# Antibody Fv design against a Bradyrhizobium biotin carboxyl carrier protein

The target is the biotin carboxyl carrier protein subunit of acetyl-CoA carboxylase from Bradyrhizobium.

Target sequence: MLMVETRIVAELSGRIISLSVGVGDKVGEGQEVAVVEAMKMEIPLASPVSGVVVGVFCQPDEMVSEGAPILSIKFASEEGSHDA

Starting Fv, with VH and VL each numbered sequentially: VH: QVQLVQSGAEVKKPGSSVKVSCKASGGSISEFAIGWVRQAPGQGLEWVGSVISIFGITNYARKFQGRVTITADKSSNIAYMELTSLRFEDTAVYYCARLNVIVEGNRIHAEPDDDDVWGQGTTVTVSS VL: QSALTQPPSASGSPGQSVTISCTGTYNDVRLYYYVSWYQQHAGKVPKLMIFEATKRPSGVPDRFSGSKSGNTASLTVSGLQAEDEADYYCSSFVISIDELVFGGGTKLTVL

Modelled complex:
């Protein structure tokens, strides 16, 4: 089983409006995990993978710079997907 | 629990090459990254490079570019670091260490996480 | 010269707190979120004390703490003990050069 950590970062400077998951939560691919306000728009962030949240780097109402980490998600590939 | 065991000490002449091995047990080297760190006598720690075998990615510090090759053999569970055109300044202890694989958009690289595992170190001495 | 700057030495008396700084020359906000700190006693392999700026691996005493502010990451050792005398290195992945780097190291002396 391969375990890979995927980080979700702010694509624009903004304010964290909400975090809908915490460390230990299971998430699905495409599941909304956070909302960031940037340029007066609320931008939902979705998990790119199915996995388990292993890091939360920010809090609601926190201002974040472009590139700042928001969440990390560890996911597992099925056995055999990586040909040994 | 993952363990890393390195090959024994080497004495080499200037201009030759050295290949240090790092055998993993308790886990497959395809499940993590292997980083290589060196430390010359009385000096600080210095990253040499890393391999992320599952993605076929290697990274070399610019100081070693062109002289270092880092590989991993999944079937034997051994990672290797080969340094060529050895100089007196390459005299150091060489360590391998387990690192986590990080995906961040299009970037894939290695960083430490809570599973801190180091090899015991391999002393490489370059002398005439 | 290292891209991560640490003071070459630090000292404190038993029971005191000592803070070691790690300052980057790069304007990359991620560098300071992902700083790790290593402890190395003479003749020993390095040991990870902090990763991702503030997290402690299992088995590391909670008197070791990491923090960040602006372009500086810090390691604080509280309740200083004789066994804390060692070299301390910060490290991070620097996106602009696509490399892991170490700071120059700080020798911590317990008086």
């Amino acid at each position: 089983m391969l375990m890979v950590e995927t980080r979700i970062v702010a694509e624009l400077s903004g304010r964290i409006i909400s975090l809908s998951v915490g460390v230990g939560d299971k998430v699905g691919e495409g599941q909304e995990v956070a909302v960031v306000e940037a340029m007066k728009m609320e931008i939902p962030l979705a998990s790119p993978v199915s996995g388990v949240v292993v890091g939360v780097f920010c809090q609601p109402d926190e201002m974040v710079s472009e590139g700042a980490p928001i969440l990390s998600i560890k996911f597992a590939s099925e056995e055999g997907s990586h040909d040994a | 629990q993952v363990q890393l065991v390195q090959s024994g000490a080497e004495v080499k002449k200037p201009g030759s090459s050295v290949k240090v091995s790092c055998k993993a047990s308790g886990g497959s080297i395809s499940e993590f990254a292997i980083g290589w760190v060196r430390q010359a006598p009385g000096q600080g720690l210095e990253w040499v490079g890393s391999v992320i075998s599952i993605f076929g990615i290697t990274n070399y510090a610019r100081k070693f570019q062109g002289r270092v090759t880092i590989t991993a053999d999944k079937s034997s569970n051994i990672a290797y670091m080969e340094l060529t055109s050895l100089r007196f300044e390459d005299t150091a202890v060489y360590y391998c260490a387990r690192l986590n694989v990080i995906v961040e958009g299009n970037r894939i690289h290695a960083e430490p996480d809570d599973d801190d595992v180091w090899g015991q170190g391999t002393t490489v001495t370059v002398s005439s | 010269q290292s891209a991560l700057t640490q003071p070459p030495s630090a000292s404190g008396s038993p029971g005191q707190s000592v803070t070691i700084s790690c300052t980057g020359t790069y304007n990359d906000v991620r560098l300071y979120y992902y700083v790790s700190w290593y402890q190395q006693h003479a003749g020993k392999v390095p040991k990870l004390m902090i990763f991702e700026a503030t997290k402690r691996p299992s088995g590391v005493p909670d008197r070791f703490s990491g923090s960040k502010s602006g372009n500086t990451a810090s390691l604080t050792v509280s309740g200083l003990q004789a066994e804390d005398e060692a070299d301390y290195y910060c490290s991070s992945f620097v996106i602009s050069i696509d490399e892991l780097v170490f700071g120059g190291g700080t020798k911590l002396t317990v008086l």

All structures and binding effects described here come from computation, and none has been measured.

## CDR-H1, CDR-L1 and the CDR-H3 backbone

The first mutant combines VH E31D with VL Y34R. VH Glu31 only grazes target Met1, Leu2 and Met3, while VL Tyr34 rests against target Arg7, Phe57 and Pro69. This variant is predicted to bind no differently from the running best, which remains the starting design. VH Asp31 contacts target Met1 and hydrogen-bonds to the backbone there and at Leu2. VL Arg34 loses the ring's contacts and brings a positive charge near target Arg7, so a gain and a loss may cancel.

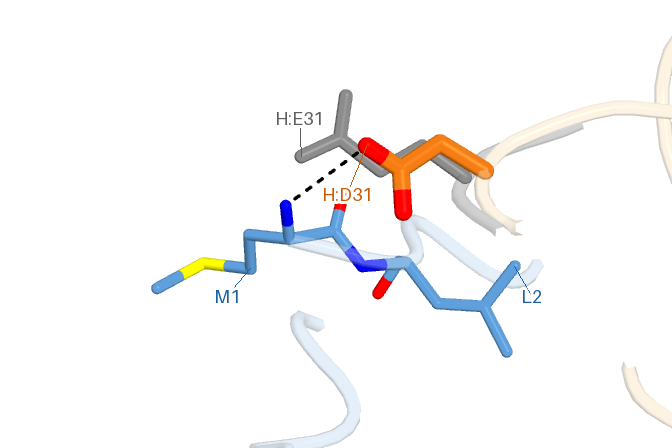
VH E31D near target Met1 and Leu2, with the old side chain gray, the new one orange and target residues blue. Dashes in these pictures mark polar contacts in a single prediction; a bond that most other predictions lack is treated as absent in the text.

VL Y34A removes the same ring from target Arg7, Phe57 and Pro69, this time as a single change. The computed verdict on binding is neutral. Alanine makes only glancing contact with target Arg7, which suggests that the tyrosine is dispensable in this background.

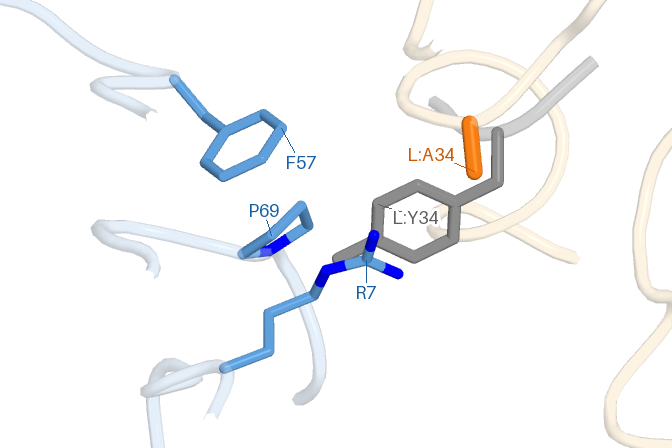
VL Y34A with target Arg7, Phe57 and Pro69.

In VH V101W/VL R30Q, the original valine pairs its backbone with that of target Glu5, and the arginine lies against target Gly67. The changes yield a binder expected to grip about as firmly as the running best, and neither is kept. VH Trp101 covers target Leu2 and Val4, while VL Gln30 stays on target Gly67 and hydrogen-bonds to its backbone. Hydrogen bonds also appear from VL to target Arg7, Val54 and Glu62, without evident net benefit.

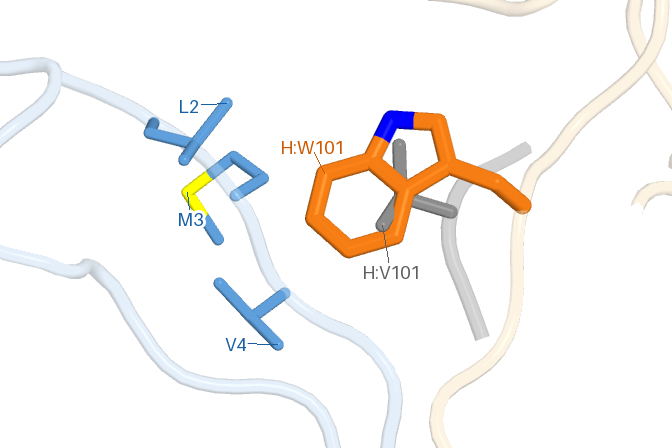
VH V101W beside target Leu2, Met3 and Val4.

## CDR-H3 and CDR-H2

VH V103R replaces a valine that touches target Val4 and forms backbone hydrogen bonds with target Glu5 and Arg7. Bearing this change, the binder is predicted to bind far more strongly, and it becomes the running best. Arginine preserves the backbone pairing and contacts target Thr6, while VH Phe55 and Val101 both gain contact with target Leu2. A polar side chain may suit the surroundings of the threonine better, and closer packing nearby may contribute.

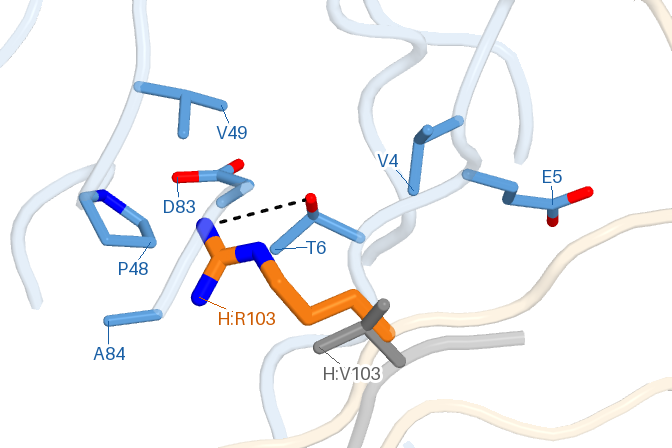
VH V103R with target Val4, Glu5, Thr6, Pro48 and Asp83.

VH E104V alters a glutamate lying against target Arg7 and Val9. In the model, this variant binds much like the running best. Valine keeps both contacts, although VH Val101 leaves target Leu2. A negative charge at VH position 104 therefore seems unnecessary when the packing is maintained.

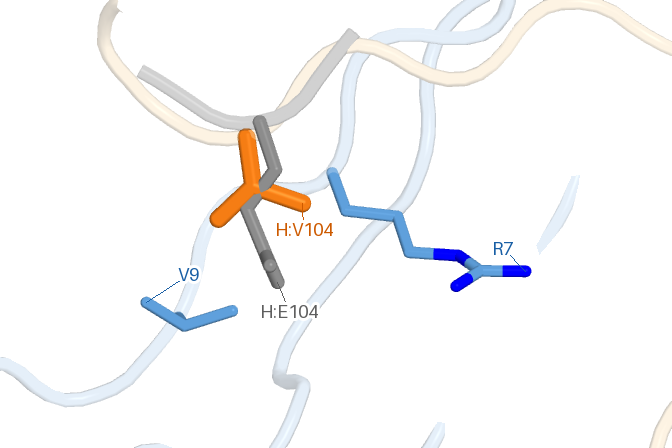
VH E104V next to target Arg7 and Val9.

VH F55V shortens a CDR-H2 side chain that meets target Leu2 and Val4. Here the predicted effect on binding is neutral. Valine has no lasting contact with the target; VH Val101 also loses target Leu2, and VL Val29 loses target Gly67. The aromatic ring apparently contributes little, despite its hydrophobic partners.

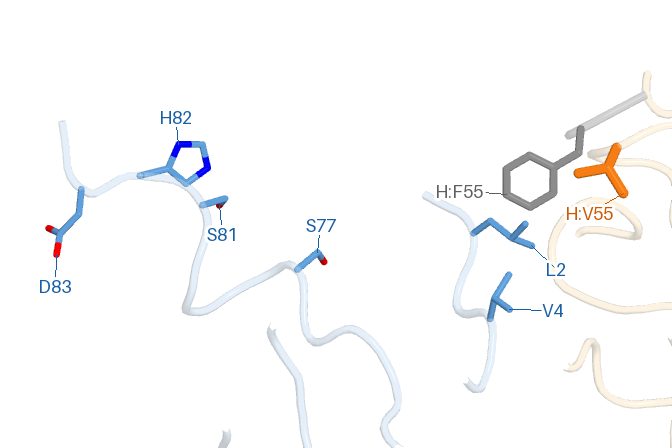
VH F55V with target Leu2, Val4, Ser77 and His82.

VH R103T exchanges the arginine that contacts target Thr6 and pairs with the backbone of target Glu5 and Arg7. It yields a binder computed to hold the target about as firmly as the running best, so arginine stays. Threonine retains the pairing, touches target Val4 as VH Phe55 lets go of it, and hydrogen-bonds to target Thr6. Since a small neutral residue matches arginine, engaging that target threonine is a likelier source of the earlier gain than positive charge.

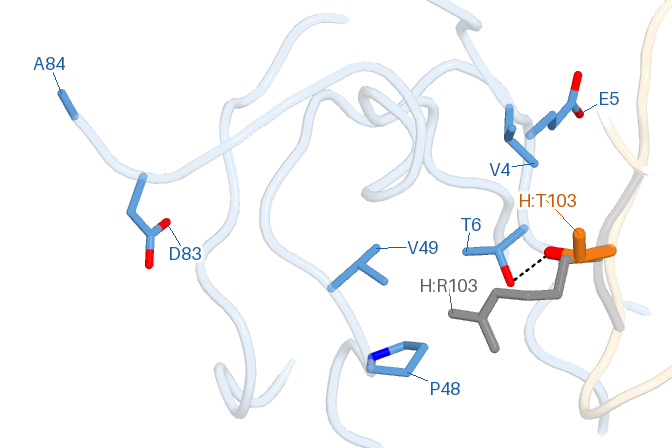
VH R103T with target Val4, Glu5, Thr6, Pro48 and Asp83.

VH I102W/R103F places aromatic rings at adjacent positions. VH Ile102 lies across target Glu5 and Arg7, and VH Arg103 pairs with their backbone while touching target Thr6. With these changes, predicted binding is far weaker. The model cannot place the binder reliably, so new contacts cannot be assigned. The bulky rings may disrupt the backbone pairing, but neither can be blamed individually.

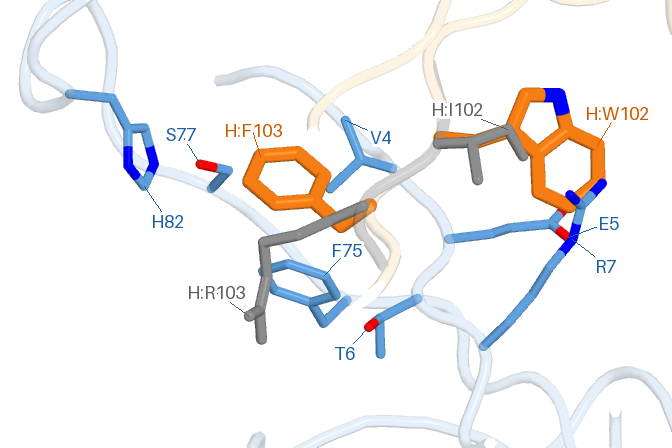
VH I102W/R103F with target Val4, Glu5, Thr6 and Arg7.

## The VH loops and CDR-L1

VH E104N/VL R30L changes the glutamate on target Arg7 and Val9, along with the arginine that touches target Gly67 and hydrogen-bonds to its backbone. The modelled verdict is strongly unfavorable. VH Asn104 keeps only target Arg7, and VL Leu30 merely skims target Gly67 to Pro69. VH Phe55 and VL Val29 also lose contacts, although VL Tyr33 gains target Phe57. Leucine's side chain cannot donate a hydrogen bond, a plausible cost, but the loss at target Val9 may matter too.

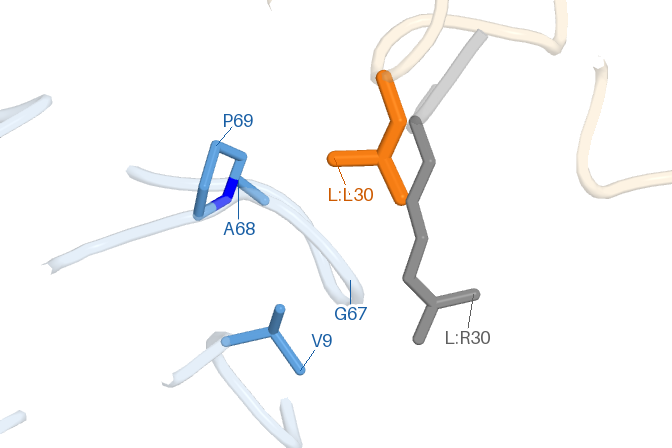
VL R30L near target Val9, Gly67, Ala68 and Pro69.

VH V101A trims a valine that now touches target Leu2 and Val4 as well as pairing with target Glu5. This variant is predicted to be a weaker binder than the running best. Alanine keeps the backbone hydrogen bond but loses the side-chain contacts, and VL Val29 leaves target Gly67. Given the earlier tolerance of tryptophan, the position appears to need hydrophobic bulk beyond a methyl group.

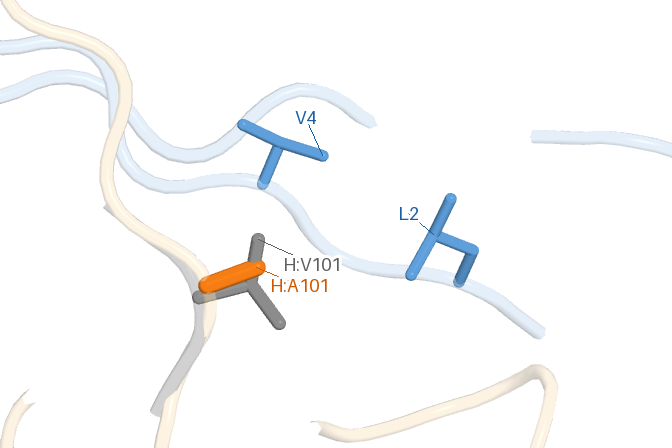
VH V101A beside target Leu2 and Val4.

VH F55Q puts a polar amide in place of the ring on target Leu2 and Val4. For this change, the computed verdict is neutral. Glutamine just brushes target Leu2, and VH Val101 and VL Val29 lose the same contacts as with VH F55V. Both mutants point to a permissive position.

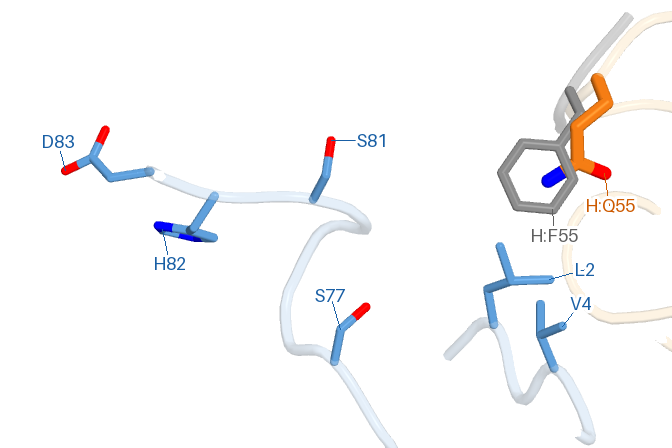
VH F55Q with target Leu2, Val4, Ser77 and His82.

VH E104R/VL Y34F reverses the charge of the residue on target Arg7 and Val9, and removes the hydroxyl from the tyrosine on target Arg7 and Pro69. The resulting binder is expected to grip less firmly than the running best. VH Arg104 retains only target Val9, VL Phe34 adds target Phe57 to the ring's contacts, and VL Glu52 loses its salt bridge to target Arg7. Extra positive charge near that target arginine is a likely cause, though the pair does not isolate it.

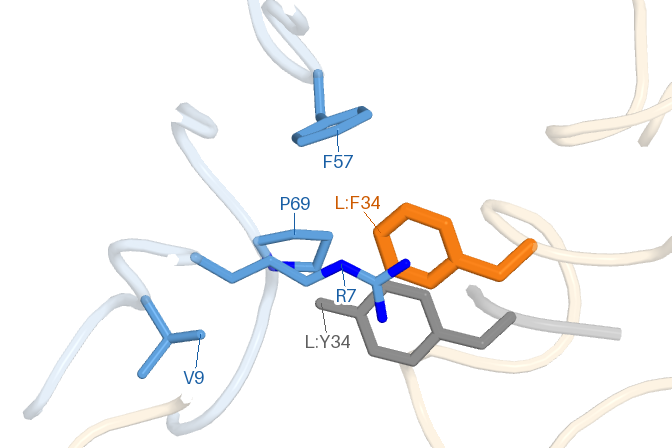
VL Y34F with target Arg7, Val9, Phe57 and Pro69.

VH F55I/VL Y33G replaces the phenylalanine on target Leu2 and Val4 and the tyrosine on target Ala68 and Pro69. Carrying both changes, the binder is predicted to bind less strongly. VH Ile55 contacts target Glu79 instead, and VL Gly33 makes no consistent contact. Because other changes at VH position 55 are tolerated, the missing tyrosine ring or glycine's flexibility is the more probable cause.

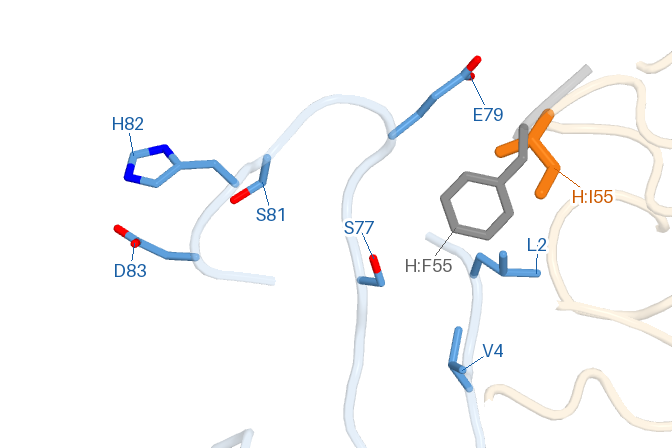
VH F55I with target Leu2, Val4, Ser77 and Glu79.

VL R30T/Y33P alters the arginine bonded to the backbone of target Gly67 and the tyrosine on target Ala68 and Pro69. This variant is modelled as a much weaker binder than the running best. VL Thr30 has no persistent contact, while VL Pro33 meets target Phe57 and Pro69. VL Val29 leaves target Gly67, and VH Phe55 and Val101 leave target Leu2. Threonine may be too short to reach, and proline may reshape the loop.

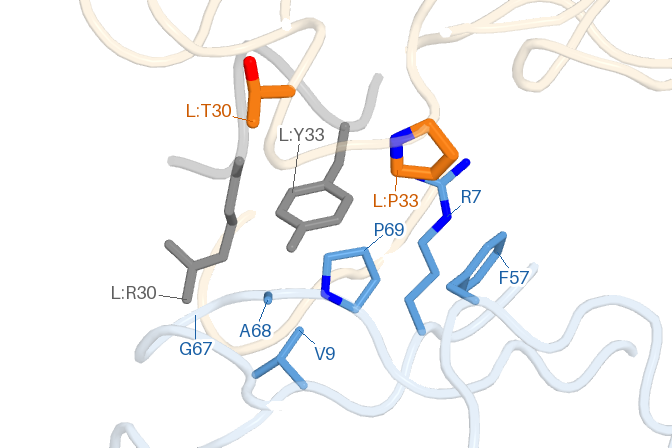
VL R30T/Y33P with target Phe57, Gly67, Ala68 and Pro69.

VH N106R changes a CDR-H3 asparagine that has no regular partner on the target. The predicted verdict is neutral. Arginine finds no partner either, consistent with a position outside the interface. VL Val29 loses target Gly67 and VL Glu52 loses target Phe57, at no apparent cost.

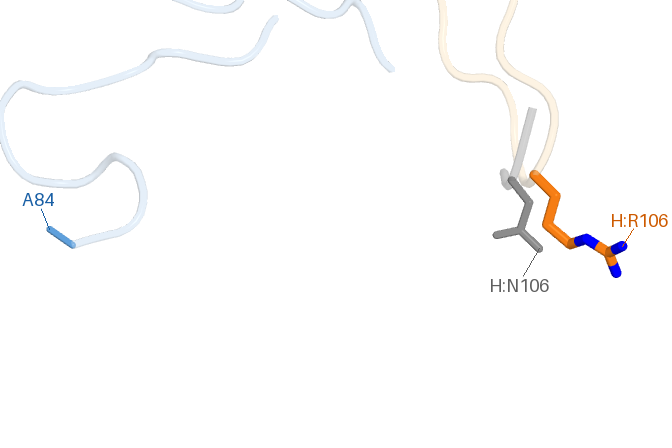
VH N106R with target Ala84.

VH I54F/N100L replaces an isoleucine touching target Leu2 and an asparagine hydrogen-bonded to target Glu5. It yields a binder predicted to grip more firmly, and both changes join VH V103R in the running best. VH Phe54 keeps target Leu2 and extends to target Ser77, Glu78 and Glu79, while VH Leu100 lies against target Met3, Glu5 and Lys74. Broader packing seems to outweigh the lost hydrogen bond and contacts shed by VH Phe55 and VL Glu52. The share due to each change is unknown.

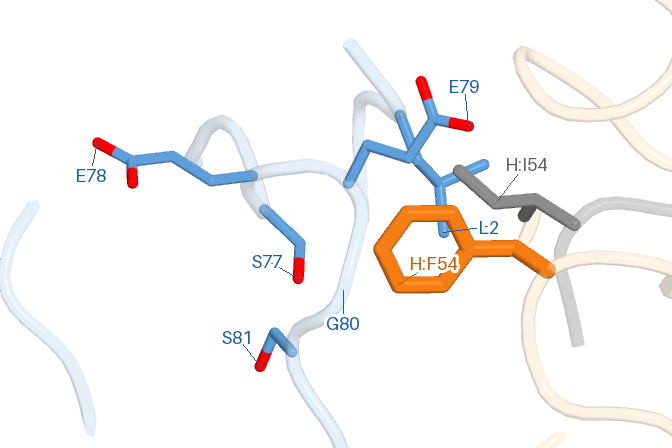
VH I54F beside target Leu2, Ser77, Glu78 and Glu79.

## The VL loops around target Arg7

VL E52L removes a carboxylate that forms a salt bridge with target Arg7 but also sits near the negative charge of target Glu5. With this change, the binder is computed to bind less strongly. Leucine touches target Phe57, which VL Tyr34 loses, and VH Leu100 and Val101 also shed contacts. New hydrogen bonds from CDR-L1 to the backbone of target Ser65 and Gly67 do not compensate. The salt bridge appears to be worth more than the repulsion costs.

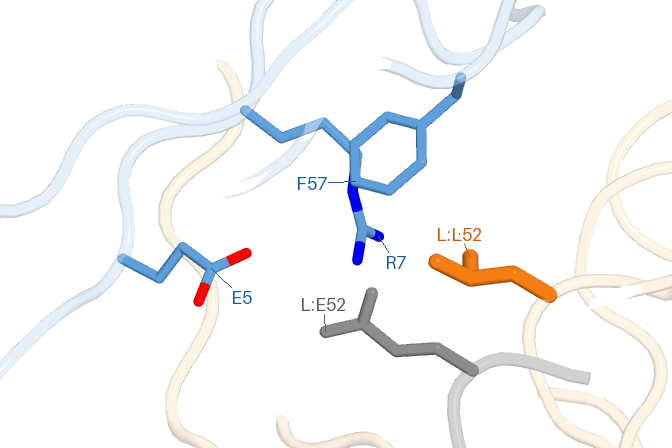
VL E52L with target Glu5, Arg7 and Phe57.

VL Y34F/F93Y takes the hydroxyl from the ring on target Arg7, Phe57 and Pro69, and adds one to a CDR-L3 ring lacking stable target contact. This variant is predicted to be a stronger binder than the running best and replaces it. VL Phe34 keeps the same partners and VL Tyr93 gains none, so the contacts do not explain the improvement. VL Y34F also appears in a mutant with weaker predicted binding and cannot be credited alone.

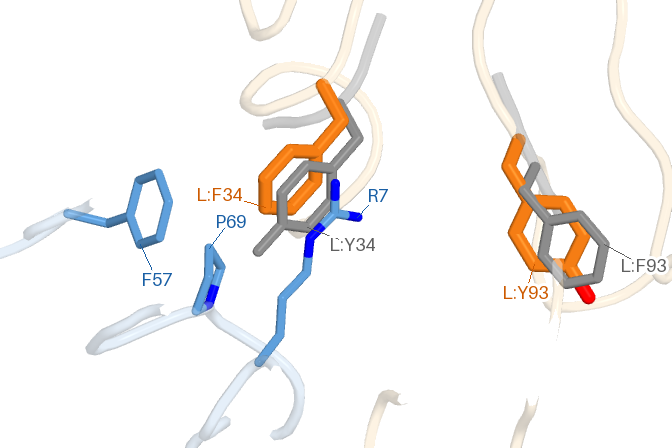
VL Y34F/F93Y with target Arg7, Phe57 and Pro69.

## The whole interface

The overall best design carries VH I54F/N100L/V103R and VL Y34F/F93Y. It is predicted to bind far better than the starting design, and its interface is modelled with confidence.

Final Fv: VH: QVQLVQSGAEVKKPGSSVKVSCKASGGSISEFAIGWVRQAPGQGLEWVGSVISFFGITNYARKFQGRVTITADKSSNIAYMELTSLRFEDTAVYYCARLLVIREGNRIHAEPDDDDVWGQGTTVTVSS VL: QSALTQPPSASGSPGQSVTISCTGTYNDVRLYYFVSWYQQHAGKVPKLMIFEATKRPSGVPDRFSGSKSGNTASLTVSGLQAEDEADYYCSSYVISIDELVFGGGTKLTVL

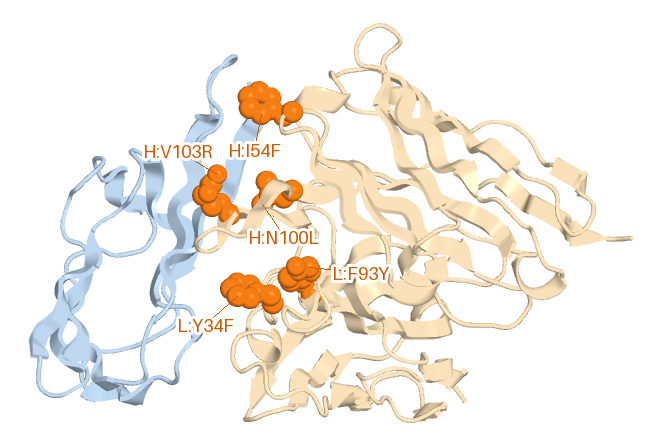
The final complex, with the target pale blue, the binder pale orange and side chains that differ from the start as orange spheres.

The predictions favor a CDR-H3 that pairs its backbone with target Glu5 and Arg7 through VH positions 101 and 103. The first calls for a hydrophobic side chain larger than alanine. The second does best with arginine or threonine, both able to reach target Thr6, although that contact is not seen in the final model. Phenylalanine at VH 54 and leucine at VH 100 are favored together, extending the packing toward target Lys74, Glu78 and Glu79.

Around target Arg7, the predictions favor acidic partners: VL Glu52, VH Glu104 and VH Glu111 all form salt bridges with it in the final design, though valine also serves at VH 104. In CDR-L1, paired changes suggest keeping a long hydrogen-bond donor, arginine or glutamine, at VL 30 and tyrosine at VL 33, even though VL Arg30 no longer bonds to target Gly67 in the final model. VL Phe34 and Tyr93 are favored as a pair, while VH positions 55 and 106 appear tolerant.

The predictions argue against shrinking VH Val101 or removing the charge of VL Glu52. On the less direct evidence of paired changes, they also disfavor adjacent aromatic rings at VH 102 and 103, arginine or asparagine at VH 104, leucine or threonine at VL 30, and glycine or proline at VL 33.